Designing a helical minibinder for a Streptomyces STAS domain

How does a small protein hold on to a surface that is partly oily and partly charged? That was the problem posed by this site on a STAS domain-containing protein from Streptomyces. A loop presented a tryptophan close to acidic side chains, while neighbouring helices mixed leucine and methionine with serine, threonine and arginine. A binder had to cover nonpolar surface without leaving polar groups cut off from both water and a partner.

The target's sequence: MTLQLPDGFRLKTVPTEAGDLCVRVIGDLDWDTADELTKVARGHLESGTPSRALRLDFTDLATCDSTGLAALLMIHRCAVATGRRLYLDHMPDRLVRLLELTGTLAHLTGAEEGAGRGTEER

The starting binder, 91 residues with three helices: MKKEKKILKFLLLFEEQAAKQKRKVKREIAEFRKEYRKEGKDKEEIEKMVRELKRKYQRQLDEYFEGLLDYIEENSDGADEFFKKLFKLAQ

In silico complex, binder last:
Amino acid sequence: MTLQLPDGFRLKTVPTEAGDLCVRVIGDLDWDTADELTKVARGHLESGTPSRALRLDFTDLATCDSTGLAALLMIHRCAVATGRRLYLDHMPDRLVRLLELTGTLAHLTGAEEGAGRGTEER
Amino acid sequence: MKKEKKILKFLLLFEEQAAKQKRKVKREIAEFRKEYRKEGKDKEEIEKMVRELKRKYQRQLDEYFEGLLDYIEENSDGADEFFKKLFKLAQ
């Protein structure tokens, strides 16, 4: 056995008709697995087609610790630097609530709540 | 608003600190393995200690994140009102 990743962690990739990449993240996102997600995400974001988005699908995500969160922020910085959109889909309710409580959800989803309605009242 | 931009700035600082500490721990792990291999230590014992170093990093990062959240909450009355609205909608 030569694989470094935990047995339950997998990344399933599905190209879309629009040229976006959807990556389904399965298992735990932590120290042992976060670098693999970052590698896949950066590979797509740096591929040279500027109109493409990256979608991370967390339907089968089991856990995401602070190491995982840091990796998602790093991926978002890469998306901004390359001019691409990052979407985080189907997050568990507890993770969504945590991200909303910390203000992270708008940052990671690219929803631009700061640029949208109801955010700049002054 | 301004508090939301301040929170985002703190999260970016969190990401930077996490990356810096992970690089430091990776170097410590490499040095640890090199020293123990020279001493002929049991491979299983080496990997157990590596896991403990990773757990120590994880706990330190969690504590740092919790400290940032506490600071934001203490200095961000608007964030508290936001959380109340969110909790109400989740019901």
């Amino acid at each position: 056995m030569t694989l470094q990743l935990p047995d339950g962690f997998r990344l399933k990739t599905v190209p879309t008709e629009a040229g976006d990449l959807c990556v389904r993240v399965i298992g735990d996102l932590d120290w042992d697995t976060a670098d693999e997600l970052t590698k896949v995400a950066r590979g797509h974001l740096e591929s040279g087609t500027p109109s493409r988005a990256l979608r991370l699908d967390f339907t089968d995500l089991a856990t995401c610790d602070s190491t995982g969160l840091a990796a998602l922020l790093m991926i978002h910085r890469c998306a901004v630097a390359t001019g691409r959109r990052l979407y985080l889909d189907h997050m568990p309710d507890r993770l969504v609530r945590l991200l909303e409580l910390t203000g992270t959800l708008a940052h990671l989803t690219g929803a631009e709540e700061g640029a949208g309605r109801g955010t700049e009242e002054r | 608003m301004k508090k939301e931009k301040k929170i985002l700035k703190f999260l970016l600082l969190f990401e930077e600190q996490a990356a810096k500490q992970k690089r430091k721990v990776k170097r410590e792990i490499a040095e640890f393995r090199k020293e123990y291999r020279k001493e002929g230590k049991d491979k299983e014992e080496i990997e157990k200690m590596v896991r403990e170093l990773k757990r120590k990093y994880q706990r330190q990062l969690d504590e740092y994140f919790e400290g940032l959240l506490d600071y934001i909450e203490e200095n961000s009355d608007g964030a508290d009102e936001f959380f109340k609205k969110l909790f109400k909608l989740a019901q």

Each candidate was made by swapping residues in the best design so far and was then compared with it. All the structures and outcomes came from computational prediction, and none was measured at the bench.

We began with Val25→Asn in the binder's first helix, which scored below the starting design. Val25 had rested against the target's loop tryptophan, Trp31, and with asparagine the binder could not be placed reliably. A polar amide probably made a poor substitute for a nonpolar contact with the ring.

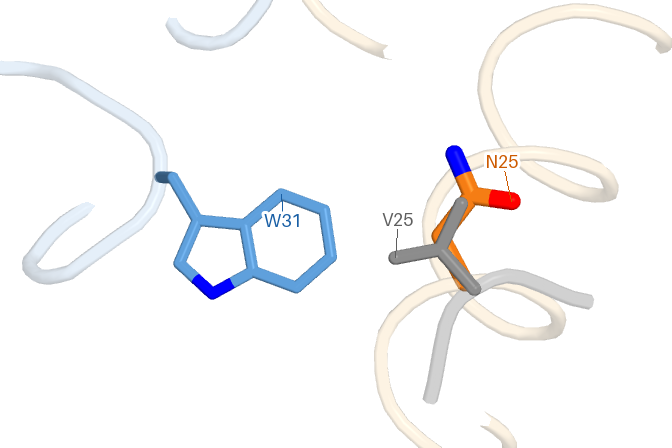
Val25→Asn laid onto the earlier pose, with the old side chain in gray, the new one in orange and target Trp31 in blue. In every panel, a dashed line is a polar contact in that particular model; some don't hold up in repeat predictions, and the text doesn't count them.

One position along, Lys26→Ile was expected to reduce affinity. The lysine had lain against target Trp31 and formed a salt bridge with target Asp35. Isoleucine offered hydrocarbon but no charge, which may explain why no convincing complex emerged.

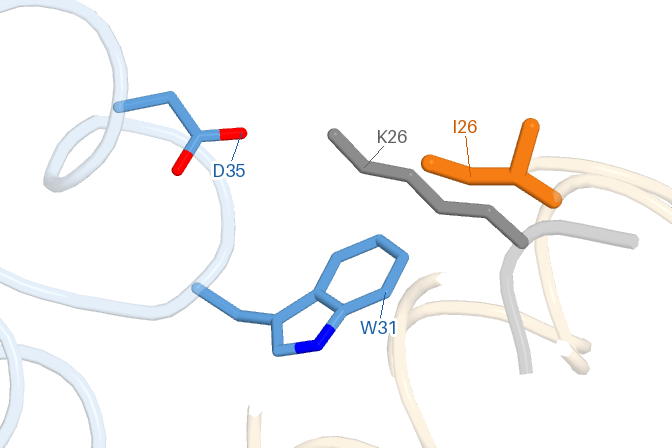
Lys26→Ile beside target Trp31 and Asp35.

In the second helix, Lys54→Ile also scored below the start. This lysine had likewise touched target Trp31, pairing its charge with target Asp32. The binding mode became uncertain, perhaps because isoleucine had no polar group to offer the aspartate.

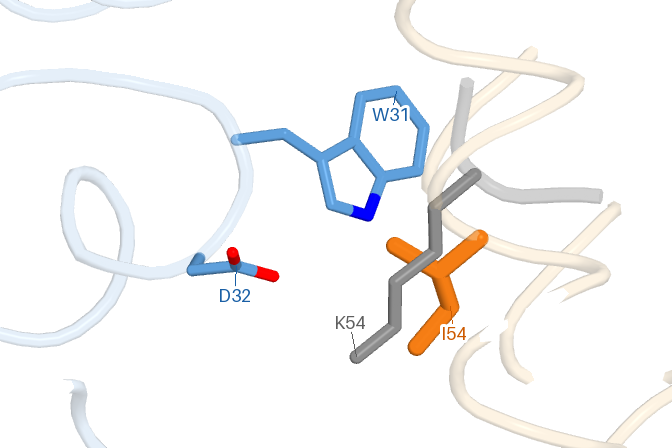
Lys54→Ile beside target Trp31 and Asp32.

For Phe14→Leu/Glu15→Arg, in the first helix, the expectation was reduced affinity. Phe14 had covered target Ala70, while Glu15 had touched target Met74 and formed a salt bridge with target Arg77. No dependable pose remained. Repulsion between the arginines was a plausible cause, but it could not be separated from the loss of the aromatic ring.

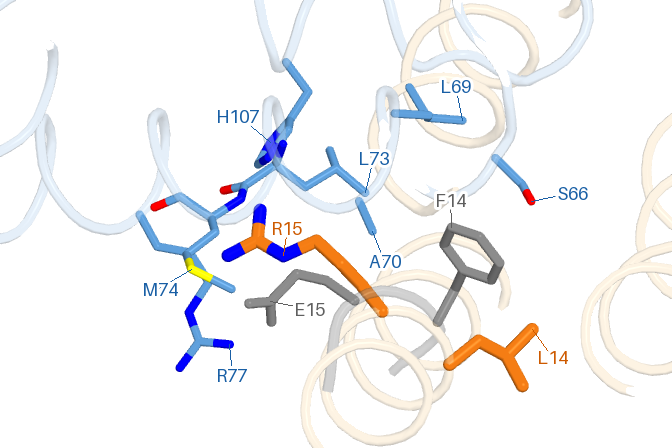
Phe14→Leu/Glu15→Arg on the earlier pose, near target Ala70, Met74 and Arg77.

The third-helix candidate Phe82→Glu/Ala90→Gln scored below the start. Phe82 had leaned on target Glu100, whereas Ala90 had no lasting contact. The binder's placement became doubtful, possibly because one glutamate now faced another, although either swap could have contributed.

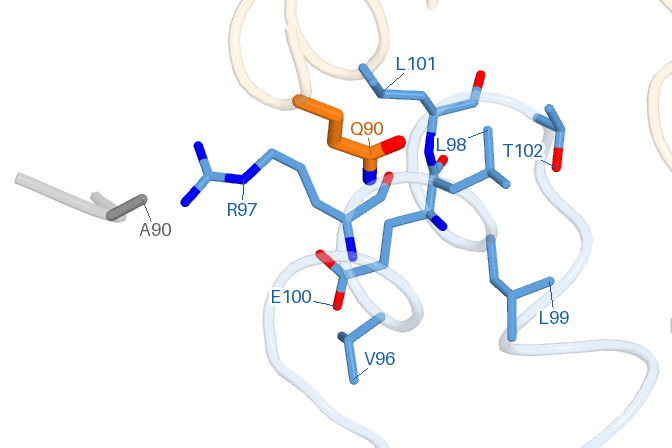
Ala90→Gln on the earlier pose, with the target stretch from Val96 to Thr102.

Leu61→Val, in the second helix, was expected to reduce affinity. Leu61 had sat against target Ser66, and the valine version found no trustworthy pose. Valine is shorter and less suited to helices, so either reach or helix stability may have suffered.

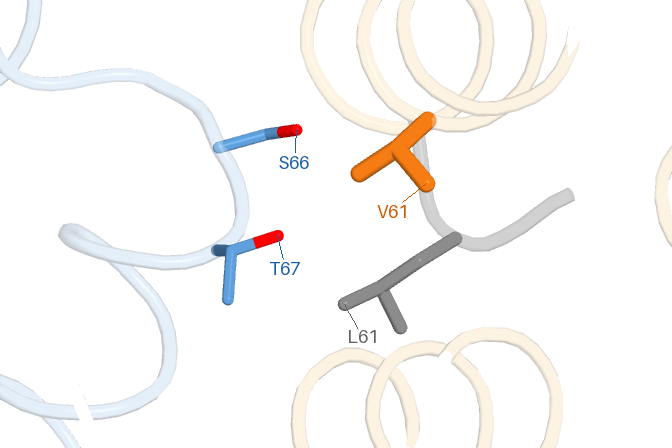
Leu61→Val beside target Ser66 and Thr67.

Back in the first helix, Glu16→Tyr scored below the starting design. Glu16 had made no persistent contact with the target, yet the candidate could not be positioned with confidence. The contacts did not explain this result.

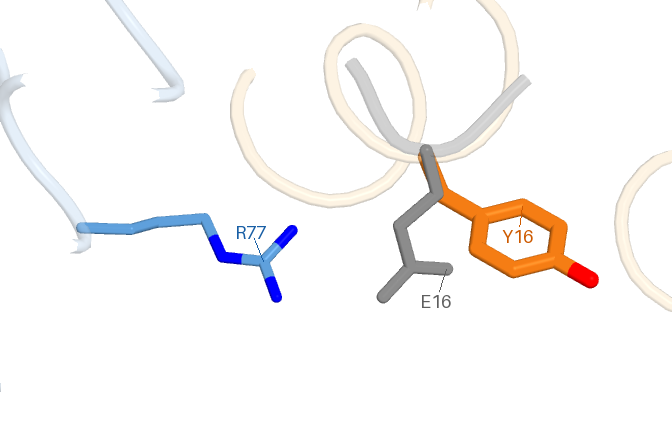
Glu16→Tyr on the earlier pose, with target Arg77.

With Gln58→Leu, in the second helix, the candidate scored about level with the start. Glutamine had touched target Asp65 and hydrogen-bonded to target Ser66 and Thr67, and leucine kept only the Asp65 contact. Those hydrogen bonds may have brought little net benefit, since polar groups must give up water to form them. The swap was not carried forward.

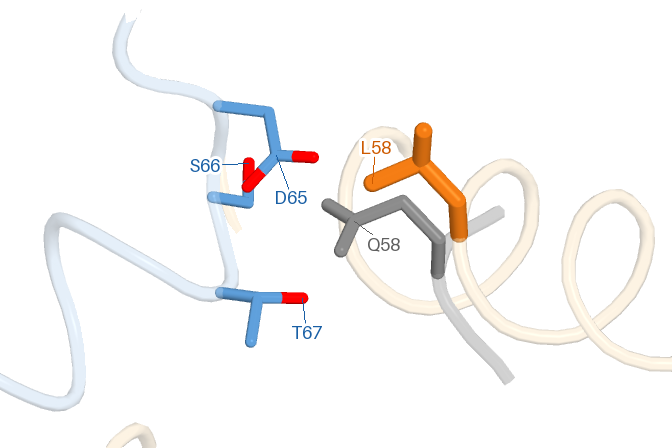
Gln58→Leu beside target Asp65, Ser66 and Thr67.

The first-helix pair Leu8→Ser/Leu11→Gln was expected to reduce affinity. Leu8 had lacked a regular partner on the target, and Leu11 had only grazed target Leu73 and Thr102. Even so, no clear binding mode survived. Making both positions polar may have disturbed the edge of the interface or the binder's own packing.

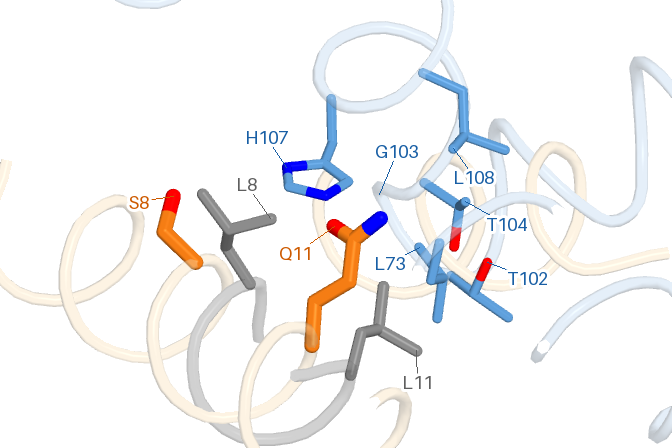
Leu8→Ser/Leu11→Gln on the earlier pose, near target Leu73, Thr102, Thr104 and His107.

Phe83→Thr, in the third helix, scored below the start. The phenyl ring had nestled against target Leu101, a nonpolar contact that the small, polar threonine probably could not reproduce. The predicted complex was again unreliable.

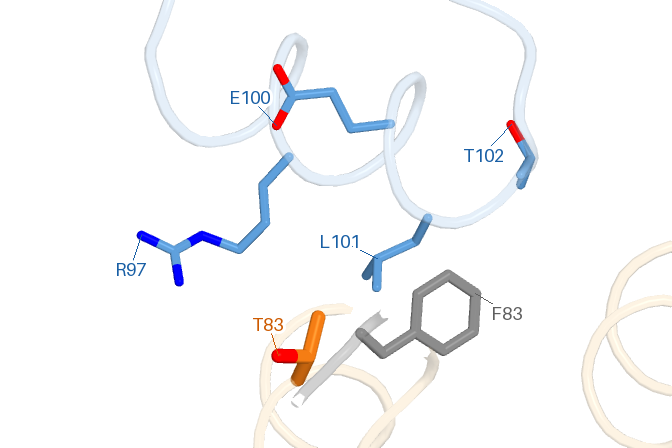
Phe83→Thr on the earlier pose, near target Arg97, Glu100, Leu101 and Thr102.

Next came Val25→Ala, which was expected to reduce affinity. Valine's contact with target Trp31 gave way to an uncertain pose. Together with the asparagine result, this suggested that the position needed enough bulk to reach the ring as well as nonpolar character.

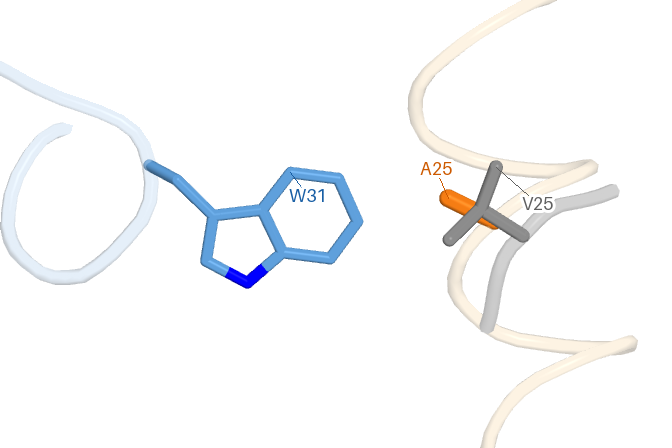
Val25→Ala on the earlier pose, beside target Trp31.

Lys54→Trp/Ile72→Val, both in the second helix, scored far above the start and became the best design so far. Lys54 had touched target Trp31 and paired with target Asp32. The new Trp54 lay against target Leu3 and Trp31, made a backbone hydrogen bond with Trp31, and hydrogen-bonded to Asp32. An indole offers a broad nonpolar face together with a hydrogen-bond donor, a combination that isoleucine had lacked. Position 72 had no stable target contact before or after, so Trp54 was the likelier contributor, though this candidate did not isolate it.

The pose also shifted. Binder Leu11, Glu15 and Lys22 gained packing against target Leu69, Ala70 and Asp35, respectively. Meanwhile binder Lys26 left target Trp31, and binder Gln58 lost its contact with target Asp65 and its hydrogen bond to target Thr67. Both swaps were carried forward.

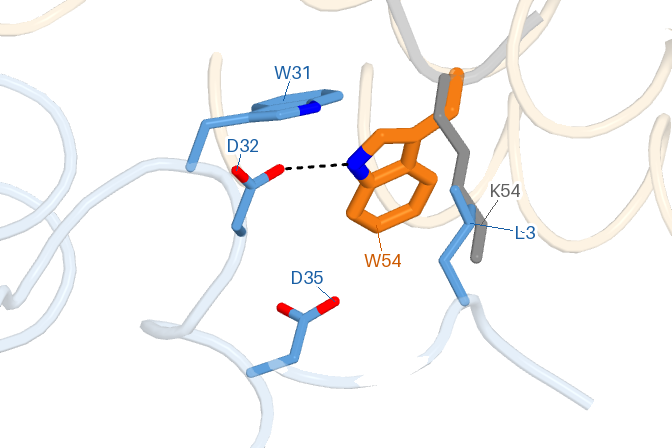
Lys54→Trp, with the old binder laid onto the new pose, near target Leu3, Trp31, Asp32 and Asp35.

On that background, Glu15→Val/Arg33→Met, in the first helix, was expected to reduce affinity sharply. Glu15 had stretched across target Ala70, Leu73 and Met74 and formed a salt bridge with target Arg77, while Arg33 had merely brushed target Thr2. Neither replacement held a contact, and the binder adopted a different pose. Losing the glutamate seemed the stronger explanation, though the swaps were not tested separately.

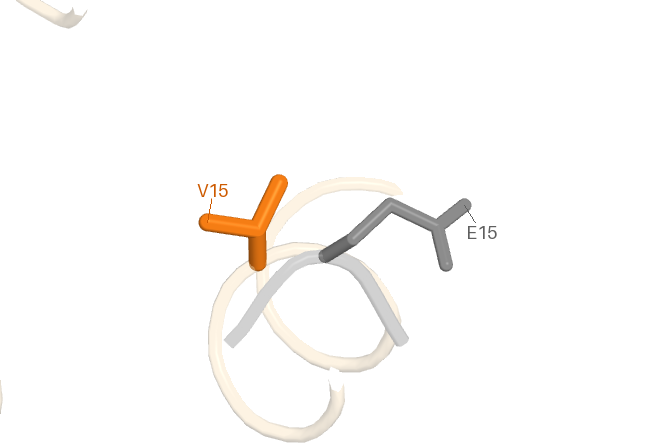
Glu15→Val, with the old binder laid onto the new pose and no target residue near enough to draw.

The candidate Leu11→Gln/Gln58→Glu scored far below the best design so far. In that design, Leu11 touched target Leu69 and Thr102, and Gln58 lay against target Trp31. With both changed, no credible pose was found. A polar amide may have spoiled a nonpolar contact, the new negative charge may have been repelled by the target's nearby aspartates, or both.

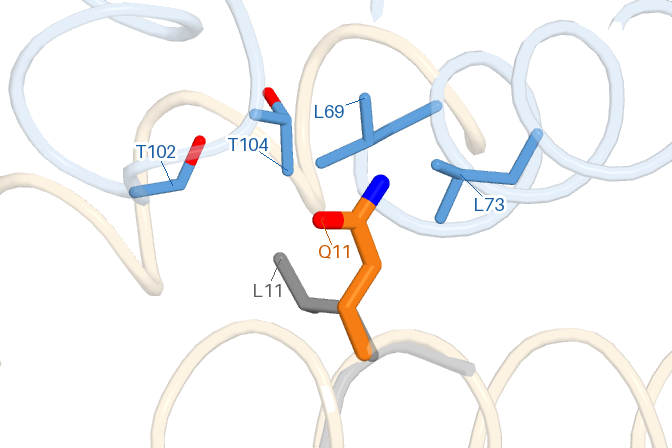
Leu11→Gln on the earlier pose, near target Leu69, Leu73, Thr102 and Thr104.

Leu11→Phe, on its own, was expected to enhance affinity, and it was kept in the new best design so far. Phenylalanine retained leucine's contact with target Thr102 but gave up target Leu69. Around it, binder Phe65 gained contacts with target Leu69 and Thr102, and binder Leu8 reached target Thr104. In the binder's third helix, Phe82 and Leu86 let go of target Leu101 and Leu98. The larger ring therefore seemed to help by rearranging the surrounding packing.

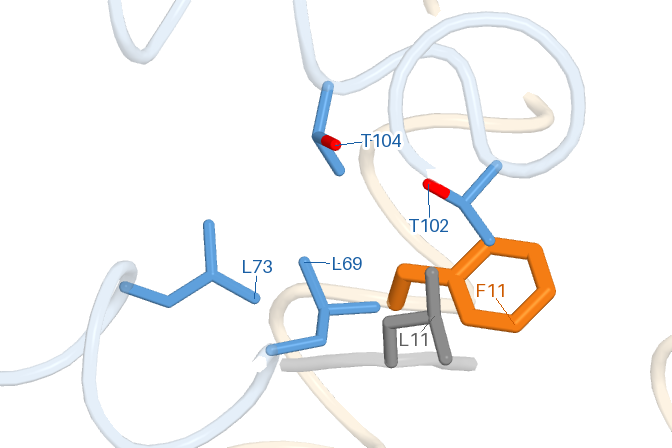
Leu11→Phe among target Leu69, Leu73, Thr102 and Thr104.

Met1→Leu/Trp54→Lys scored far below that design. The binder's first residue had no consistent target contact in either form. Lysine at 54 still touched target Trp31 and restored the salt bridge with target Asp32, but it lacked tryptophan's backbone hydrogen bond and its packing against target Thr2 and Leu3. Binder Arg55 also lost its salt bridge with Asp32, and binder Leu61 parted from Trp31. Since Val72 was still present, this strengthened the inference that Trp54 lay behind the earlier gain.

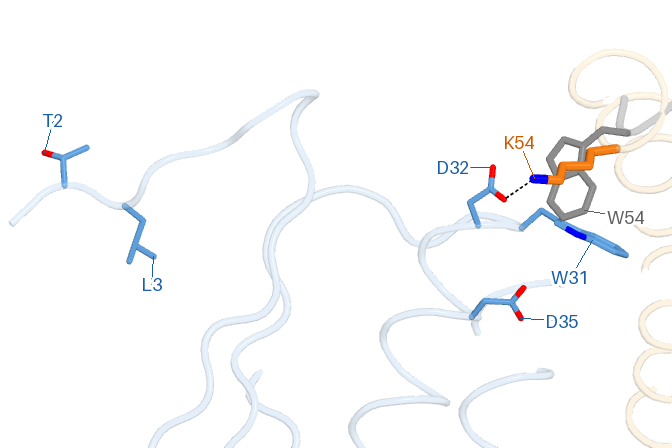
Trp54→Lys near target Thr2, Leu3, Trp31, Asp32 and Asp35.

For Val25→Asn/Trp54→Lys, a large reduction in affinity was expected. Both original residues had pressed against target Trp31, whereas Asn25 only skimmed it and Lys54 kept no stable target contact. The pose shifted, breaking the salt bridge from binder Arg55 to target Asp32 and separating binder Gln58 from Trp31. The pair apparently loosened the cluster around the target's tryptophan, and neither swap was kept.

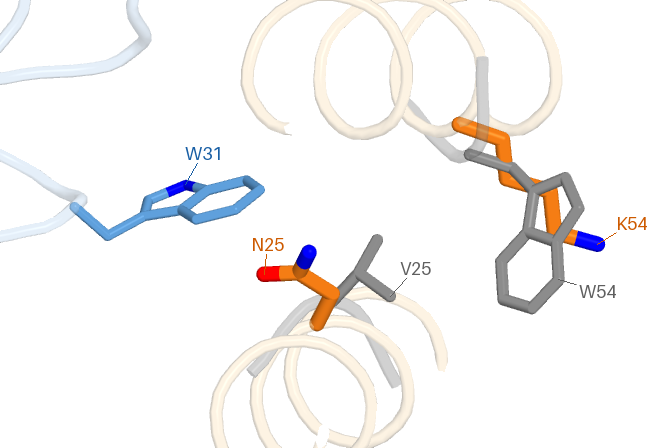
Val25→Asn/Trp54→Lys, with the old binder laid onto the new pose, beside target Trp31.

The best design overall carried Leu11→Phe/Lys54→Trp/Ile72→Val. It scored far above the start, and its interface was predicted with confidence.

Its sequence: MKKEKKILKFFLLFEEQAAKQKRKVKREIAEFRKEYRKEGKDKEEIEKMVRELWRKYQRQLDEYFEGLLDYVEENSDGADEFFKKLFKLAQ

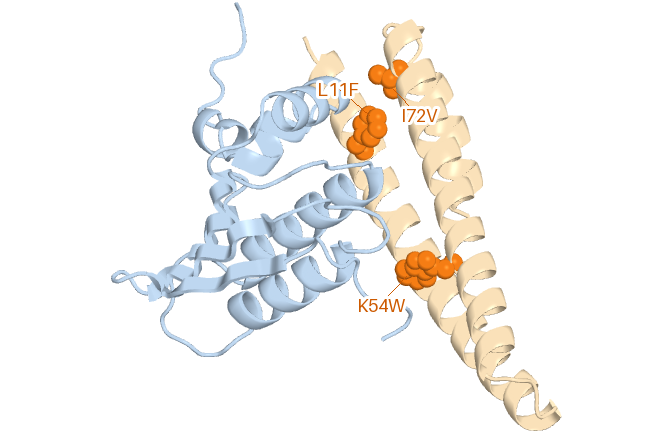
The final complex, with the target in pale blue, the binder in pale orange and the side chains from Leu11→Phe/Lys54→Trp/Ile72→Val as orange spheres.

So what did this target want from a binder? Above all, the predictions favored enclosing target Trp31, using binder Lys22, Val25, Trp54, Tyr57, Gln58 and Leu61. The preferred designs had a large aromatic side chain able to donate a hydrogen bond at 54, and nonpolar side chains with enough reach at 25 and 61. Positive charges lined the rim, where binder Lys22 and Lys26 paired with target Asp35, and binder Arg55 with target Asp32.

Along the target's helices, the predictions favored an aromatic ring at binder position 11, with binder Ile7, Leu8, Phe14 and Phe65 supplying further nonpolar packing. They also appeared to favor an acid at binder position 15, facing target Arg77, although that residue was never changed alone.

The predictions argued against shrinking binder positions 25 or 61, making 25 polar, or putting isoleucine at 26 or 54, where it could not partner an aspartate. More tentatively, because the evidence came from paired swaps, they disfavored a polar residue at 11 and an acid at 58. Polar replacements for the third helix's phenylalanines also fared poorly in the starting design, although the final modelled interface was carried by the first two helices.